# Nanobody variants against a streptococcal leucine-rich repeat protein

The target was a leucine-rich repeat protein from Streptococcus anginosus, possibly a single domain of it.

Target sequence: MPNIEVLGIGFTKIKDIRPLAQLKNLESLNLDYNEISDISALSNLSNLQAVSLEHNQLQDVSALAQKAHLTRLFLSNNPNLDINSLKTLALAELTVNESNIQNLNFLKNNPALTSITMSGNRLTSLAGIEAAKNLTSFTAA

Starting nanobody: QLQLVESGGGLVQAGGSMRLSCAASRNIKKFNVGWHRQAPGKQRELVAKIRFGQPIYADSVKGRFTISRDNTKNTVYLQMNSLKVEDTAVYYCAAQFISTGETYWGQGTQVTVSS

Modelled complex:
């Protein structure tokens, strides 16, 4: 199992992902439709390129910080998400629908973003959009 | 940069079975793979995909179709059981590179289900 590069485990009742910490070769991970809130097990998975954690119970996503290869992230339907805990240098594509996001302050912490989909949030202003200097696509309905 | 060639299509009676294959020109381990179909006069629609290793099916084919892949042969399969006339379509193989989202398509194979 430690050679696994692509893993998908969805539509279960998983809360504990600590065993994933040993899968050092993971590049792509889908954990959608689970009951996950603590993703600290992902902190040292430096090869991650694409991660999906939609429909979970996430708050703190700082475990995804400083991943040099993480370019695509899917976090939709995490109603308690603290998006400001997301601080990345390589992330280009973010999908974060339906997660109660109220402002765009997180953009300054994620300078590589080129595409954002964040429909169904609670934005009342586009203040902060100017920090997204690489942005070519923005959707917020 | 990635070529996909479908095979296994043809004519089959309703209630029958058929297996489609999609040969990829290179290793597909790091791709989301799938099958789409387009019936006459309709838009192309998803049939089944393996997204980040997770199989996903359209409601119309759940329980009848099974997507699978063999990374050692760079091949994607669609096993189609209990075929209905409504499954008549051109079936297209698709592969999406996981890290970039870039998608490649095959040329399609015709599946015709006769009553």
């Amino acid at each position: 199992m430690p050679n696994i590069e692509v893993l998908g485990i969805g539509f279960t009742k998983i809360k504990d992902i600590r065993p994933l910490a040993q899968l050092k070769n993971l590049e792509s991970l889908n954990l959608d439709y689970n009951e996950i809130s603590d993703i600290s097990a992902l902190s040292n998975l430096s090869n991650l390129q694409a991660v999906s954690l939609e429909h979970n119970q996430l708050q703190d996503v700082s475990a995804l910080a400083q991943k040099a290869h993480l370019t695509r992230l899917f976090l939709s339907n995490n109603p308690n998400l603290d998006i400001n805990s997301l601080k990345t240098l390589a992330l280009a594509e973010l999908t974060v629908n339906e997660s109660n996001i109220q402002n765009l302050n997180f953009l300054k912490n994620n300078p590589a973003l080129t595409s954002i989909t964040m429909s169904g949030n609670r934005l009342t202003s586009l203040a902060g959009i100017e920090a997204a200097k690489n942005l070519t696509s923005f959707t917020a309905a | 940069q990635l070529q996909l060639v479908e095979s296994g299509g043809g004519l089959v009676q309703a209630g029958g079975s058929m297996r489609l294959s999609c040969a990829a020109s290179r290793n597909i381990k790091k791709f989301n793979v799938g099958w789409h179909r387009q019936a006459p006069g309709k838009q192309r629609e998803l049939v089944a995909k393996i997204r980040f290793g997770q199989p996903i099916y359209a409601d119309s084919v759940k329980g009848r179709f099974t997507i699978s892949r063999d990374n050692t042969k760079n091949t994607v399969y669609l096993q189609m059981n209990s075929l209905k006339v409504e499954d008549t379509a051109v079936y297209y193989c698709a592969a999406q590179f996981i890290s970039t989202g870039e998608t490649y398509w095959g040329q399609g194979t015709q599946v015709t289900v006769s009553s």

Numbering is sequential along each chain, with no antibody scheme applied. The target site spanned strands carrying Val6 to Ile9, Ser28 to Asn30, Ala50, Ser52, Arg72 and Phe74. Adjoining loops supplied Glu5, Gly10, Phe11, Glu27, Asp32, Gln49, Glu54 and Thr71.

All structures and outcomes here came from prediction, not measurement. Each trial made one swap in the incumbent, the best design up to that point.

## Trial 1: Gly101Trp

Binder Gly101, in CDR3, only grazed target Arg72. With tryptophan there, predicted affinity was far lower. The variant could not be placed reliably on the target, perhaps because the loop needed glycine's small size or flexibility.

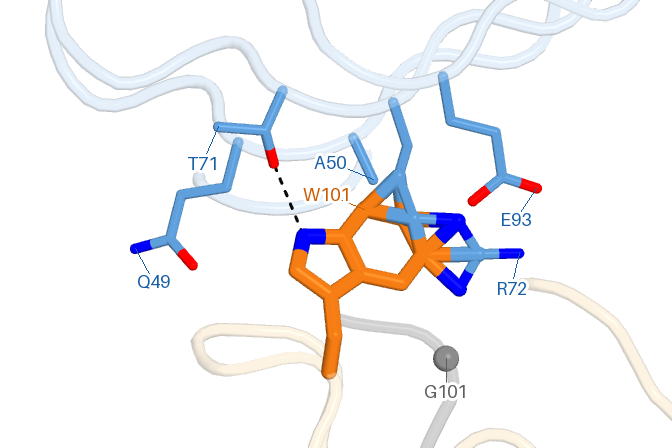
Gly101Trp, with the old residue gray, the new side chain orange, and target residues including Gln49, Thr71 and Arg72 blue. Only one of the repeated predictions is pictured each time, with dashes for its possible hydrogen bonds; some don't hold up in repeat predictions, and the text doesn't count them.

## Trial 2: Gln96Arg

Binder Gln96, also in CDR3, made marginal contact with target Arg72. Computed binding went down sharply with arginine. No dependable binding geometry emerged, and repulsion between the positive side chains was a plausible cause.

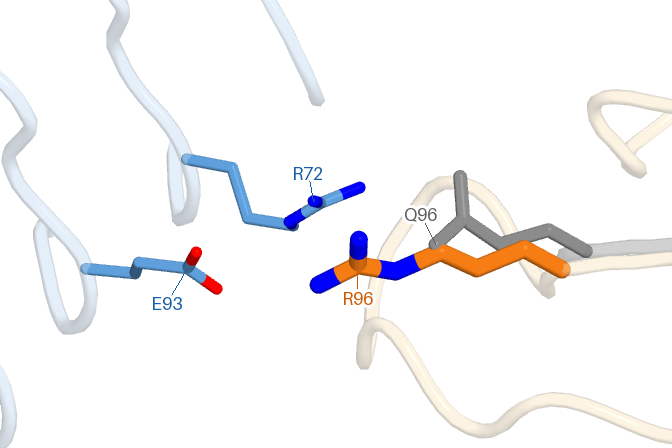
Gln96Arg with target Arg72 and Glu93.

## Trial 3: Lys30Tyr

In CDR1, binder Lys30 formed a salt bridge with target Glu27. The tyrosine variant was far inferior by the score. Its placement was uncertain, possibly because a neutral aromatic ring could not replace the charge pairing.

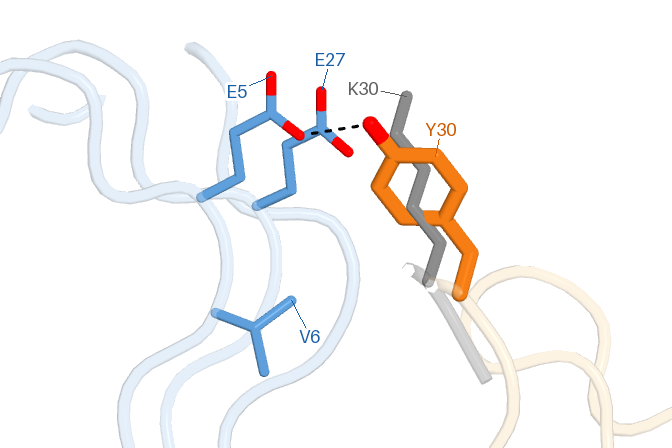
Lys30Tyr with target Glu5, Val6 and Glu27.

## Trial 4: Lys30Asn

The same binder lysine, partner of target Glu27, was swapped for asparagine. Predicted affinity was much lower, and the model found no convincing complex. Both a large and a small neutral residue had lost ground here, suggesting that lysine's charge and reach mattered.

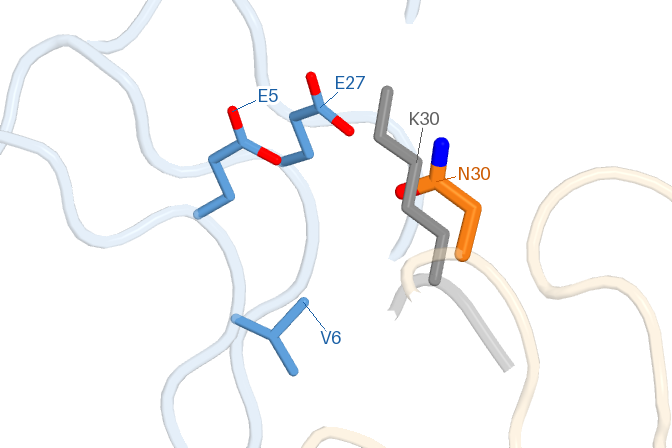
Lys30Asn with target Glu5, Val6 and Glu27.

## Trial 5: Phe52Val

Binder Phe52, in CDR2, rested against target Ser28, Leu29, Asn30, Ala50 and Phe74, and its backbone hydrogen-bonded to that of target Gly8. The swap to valine was expected to reduce affinity greatly. No trustworthy arrangement was predicted, and a short branched side chain probably covered too little of the strand surface.

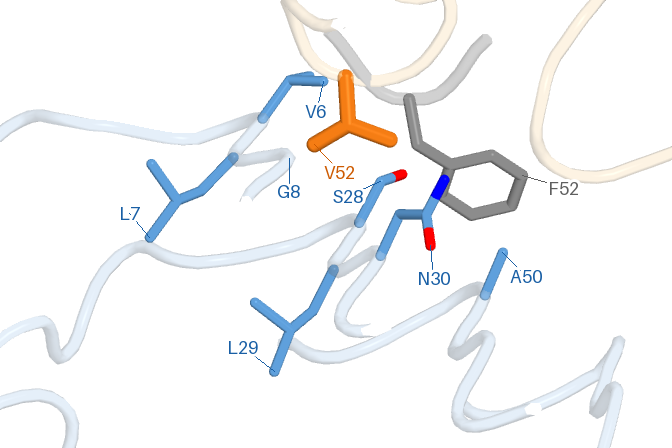
Phe52Val laid onto the incumbent's pose, with target residues including Gly8, Ser28, Asn30 and Ala50.

## Trial 6: Ser99Glu

In CDR3, binder Ser99 lay against target Gln49, hydrogen-bonded to it, and made a backbone hydrogen bond with target Thr71. Glutamate sent computed binding steeply down. Its contacts could not be assigned reliably, but a longer, acidic side chain may have been crowded or repelled by target Glu27.

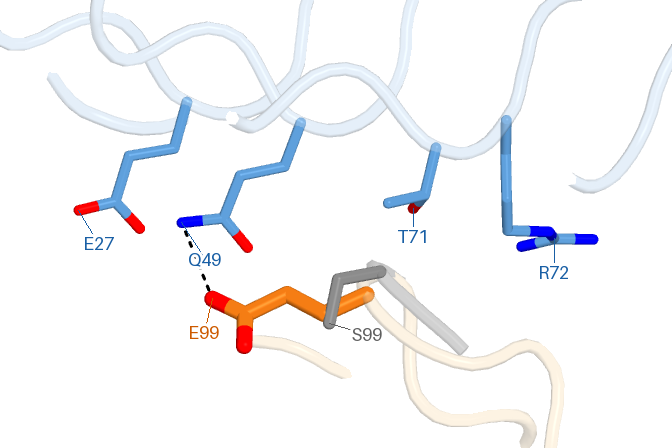
Ser99Glu with target Glu27, Gln49, Thr71 and Arg72.

## Trial 7: Arg51Val

Binder Arg51, in CDR2, formed a salt bridge with target Asp32, a hydrogen bond with target Ser52 and a backbone hydrogen bond with target Asn30. Predicted affinity was far lower with valine. The complex became uncertain, plausibly because valine offered neither a charge nor side-chain hydrogen bonds to this polar patch.

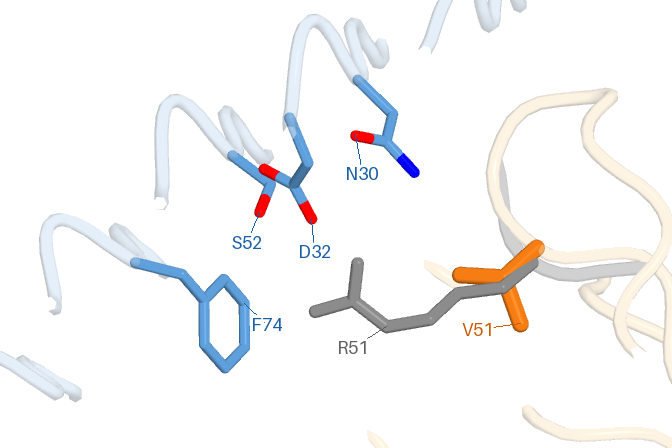
Arg51Val laid onto the incumbent's pose, with target Asn30, Asp32, Ser52 and Phe74.

## Trial 8: Lys29Ser

Binder Lys29, in CDR1, formed a salt bridge with target Glu5. Serine left computed binding essentially unchanged, and the incumbent kept its lysine. The new residue lost the bridge and merely brushed target Val6. That charge pair apparently contributed little, as is common for salt bridges exposed to water.

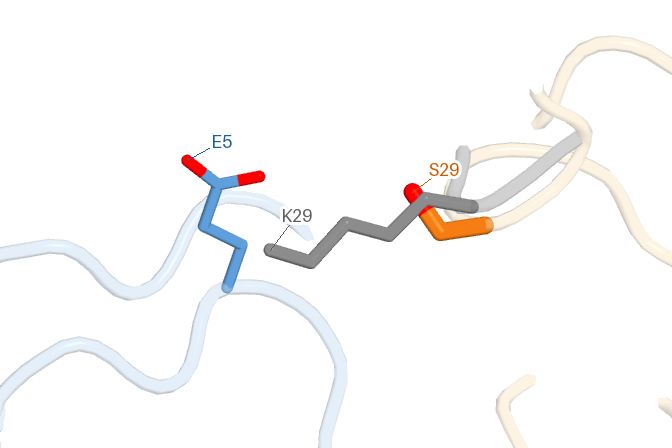
Lys29Ser with target Glu5.

## Trial 9: Thr100Asp

Binder Thr100, in CDR3, touched target Arg72 only lightly. The aspartate variant was much inferior by the score and had no well-defined position on the target. A nearby positive charge was evidently not enough, and the contacts did not explain the loss.

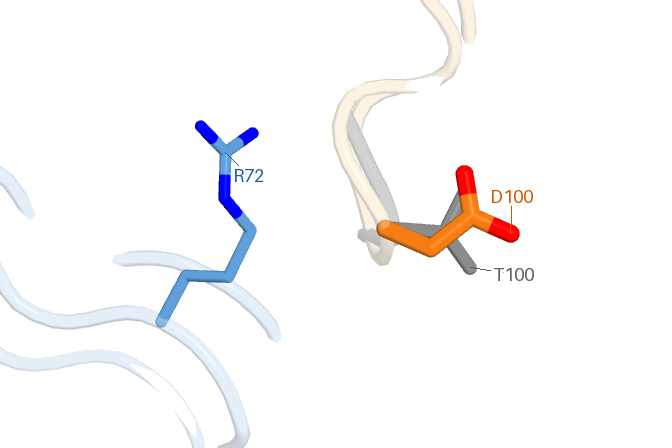
Thr100Asp with target Arg72.

## Trial 10: Phe52Lys

Lysine replaced binder Phe52, whose ring lay across the target strands around Asn30, Ala50 and Phe74. Computed binding went far down, with no reliable placement. Together with the valine result, this suggested that the surface preferred a broad, uncharged ring.

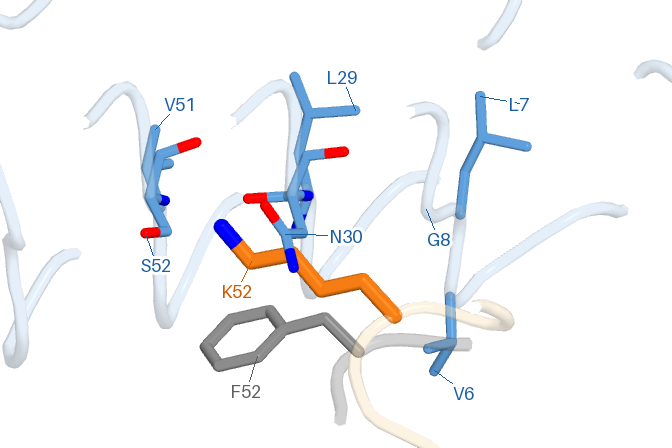
Phe52Lys laid onto the incumbent's pose, with target residues including Gly8, Leu29, Asn30 and Ser52.

## Trial 11: Gln96Glu

Binder Gln96, in slight contact with target Arg72, became glutamate. Predicted affinity was much higher, and this variant replaced the starting design as the incumbent.

Binder Glu96 formed a salt bridge with target Arg72. Elsewhere, binder Gln54 settled against target Asn30, while binder Phe52 lost its backbone bond to target Gly8 and its packing with target Ser28 and Leu29. Glutamate is nearly the same shape as glutamine, so charge complementarity was the likely reason, consistent with arginine's opposite effect here.

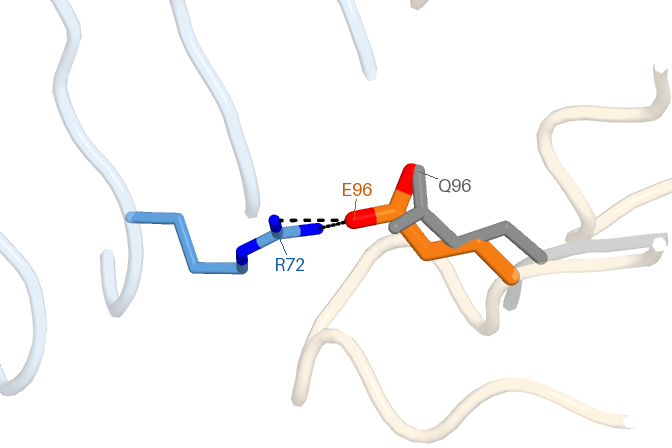
Gln96Glu with target Arg72.

## Trial 12: Arg51Met

With Glu96 in place, methionine replaced binder Arg51, which bonded to target Asn30, Asp32 and Ser52. The swap was expected to reduce affinity substantially.

Methionine kept the backbone hydrogen bond with target Asn30 but lost the salt bridge and the bond to target Ser52. Added packing of binder Phe52 on target Asn30, and binder Ile98 on target Ser28, did not compensate. With both short and long nonpolar residues disfavored, arginine's charged tip seemed to be what counted.

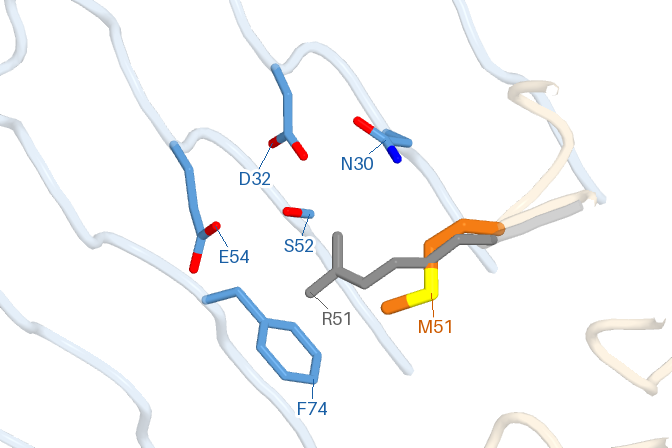
Arg51Met with target Asn30, Asp32, Ser52, Glu54 and Phe74.

## Trial 13: Gln54Phe

Binder Gln54, in CDR2, hydrogen-bonded to the backbone of target Gly10 and leaned on target Asn30. By the score, the phenylalanine variant was far inferior.

The ring gave up those contacts to lie against target Gly8, Gly10 and Phe11. Binder Phe52 regained its backbone bond to target Gly8 and added packing with target Asn30 and Ser52. The rigid new ring may have fitted too poorly to repay the lost hydrogen bond, although the contacts alone did not account for so large a drop.

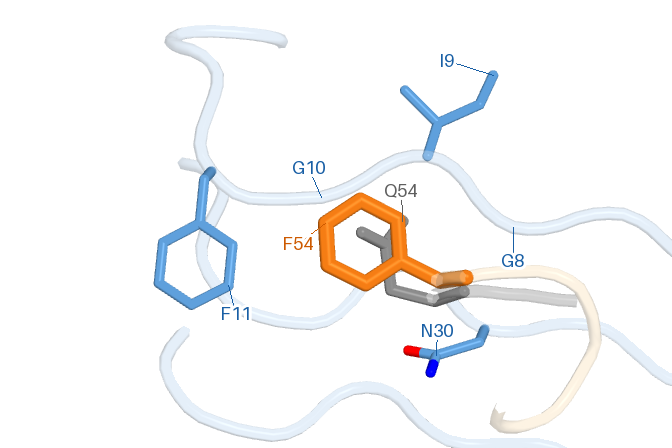
Gln54Phe with target Gly8, Ile9, Gly10, Phe11 and Asn30.

## Trial 14: Gln54Leu

Leucine replaced the same binder glutamine, which contacted target Gly10 and Asn30. The swap was expected to enhance affinity, and it joined Glu96 in the incumbent.

Binder Leu54 lost the hydrogen bond but nestled against target Gly8, Ile9, Gly10, Phe11 and Asn30, and binder Phe52 gained packing with target Asn30. Unlike phenylalanine, leucine reached target Ile9 and retained Asn30. Since both replacements were hydrophobic, shape probably made the difference on this glycine-rich stretch.

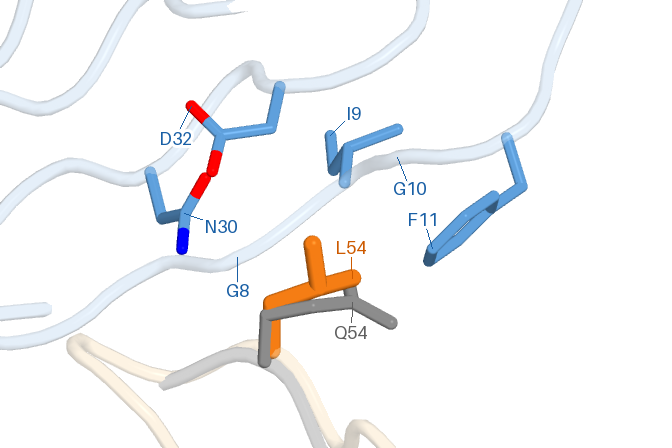
Gln54Leu with target Gly8 to Phe11, Asn30 and Asp32.

## Trial 15: Asn32Asp

Binder Asn32, in CDR1, had no persistent contact with the target. Computed binding went down heavily with aspartate, so the incumbent stood.

The aspartate found no steady partner either, while binder Phe52 gained a backbone bond with target Gly8 and packing with target Leu29 and Val51. These contacts did not explain the loss, though an indirect effect of the charge on the binder's loops was possible.

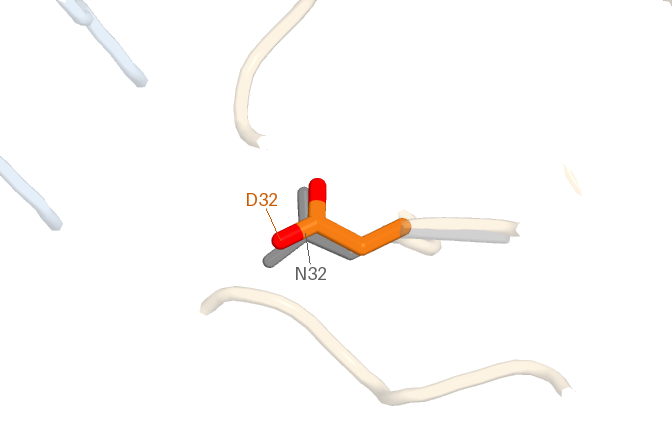
Asn32Asp, with no target residue near enough to be drawn.

## What the predictions favored

The best design carried Gln54Leu and Gln96Glu. It was far superior to the start by the score, and its interface was predicted with confidence.

Final sequence: QLQLVESGGGLVQAGGSMRLSCAASRNIKKFNVGWHRQAPGKQRELVAKIRFGLPIYADSVKGRFTISRDNTKNTVYLQMNSLKVEDTAVYYCAAEFISTGETYWGQGTQVTVSS

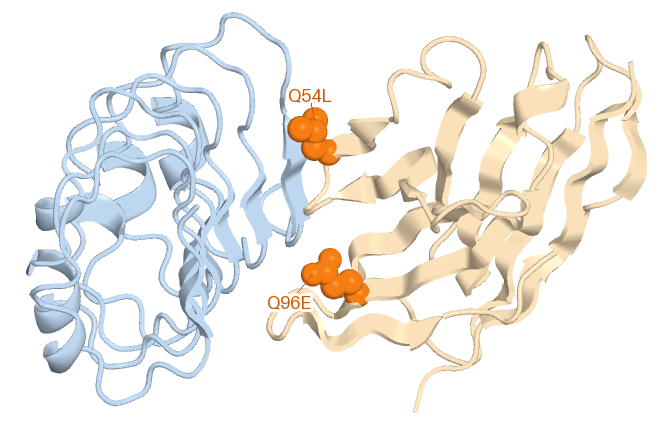
The final complex, with the target pale blue, the binder pale orange, and the side chains from Gln54Leu and Gln96Glu as orange spheres.

The predictions favored specifically placed charges on the binder: Lys30 facing target Glu27, Arg51 facing target Asp32 and Ser52, and Glu96 facing target Arg72. They also favored well-fitted hydrophobic side chains, with an aromatic ring at binder position 52 over target Asn30, Ala50 and Phe74, and leucine at binder position 54 along target Gly8 to Phe11. In CDR3, binder Ile98, which was never varied, and Ser99 made backbone hydrogen bonds with target Arg72 and Thr71, respectively. Binder Lys29 tolerated serine despite its salt bridge.

On the binder, the predictions argued against neutral residues at 30 or 51, a positive one at 96, a small or charged one at 52, and bulky aromatics at 54 or 101. Acidic swaps were favored only at 96, where a salt bridge formed, and lowered predicted affinity sharply at binder positions 32, 99 and 100.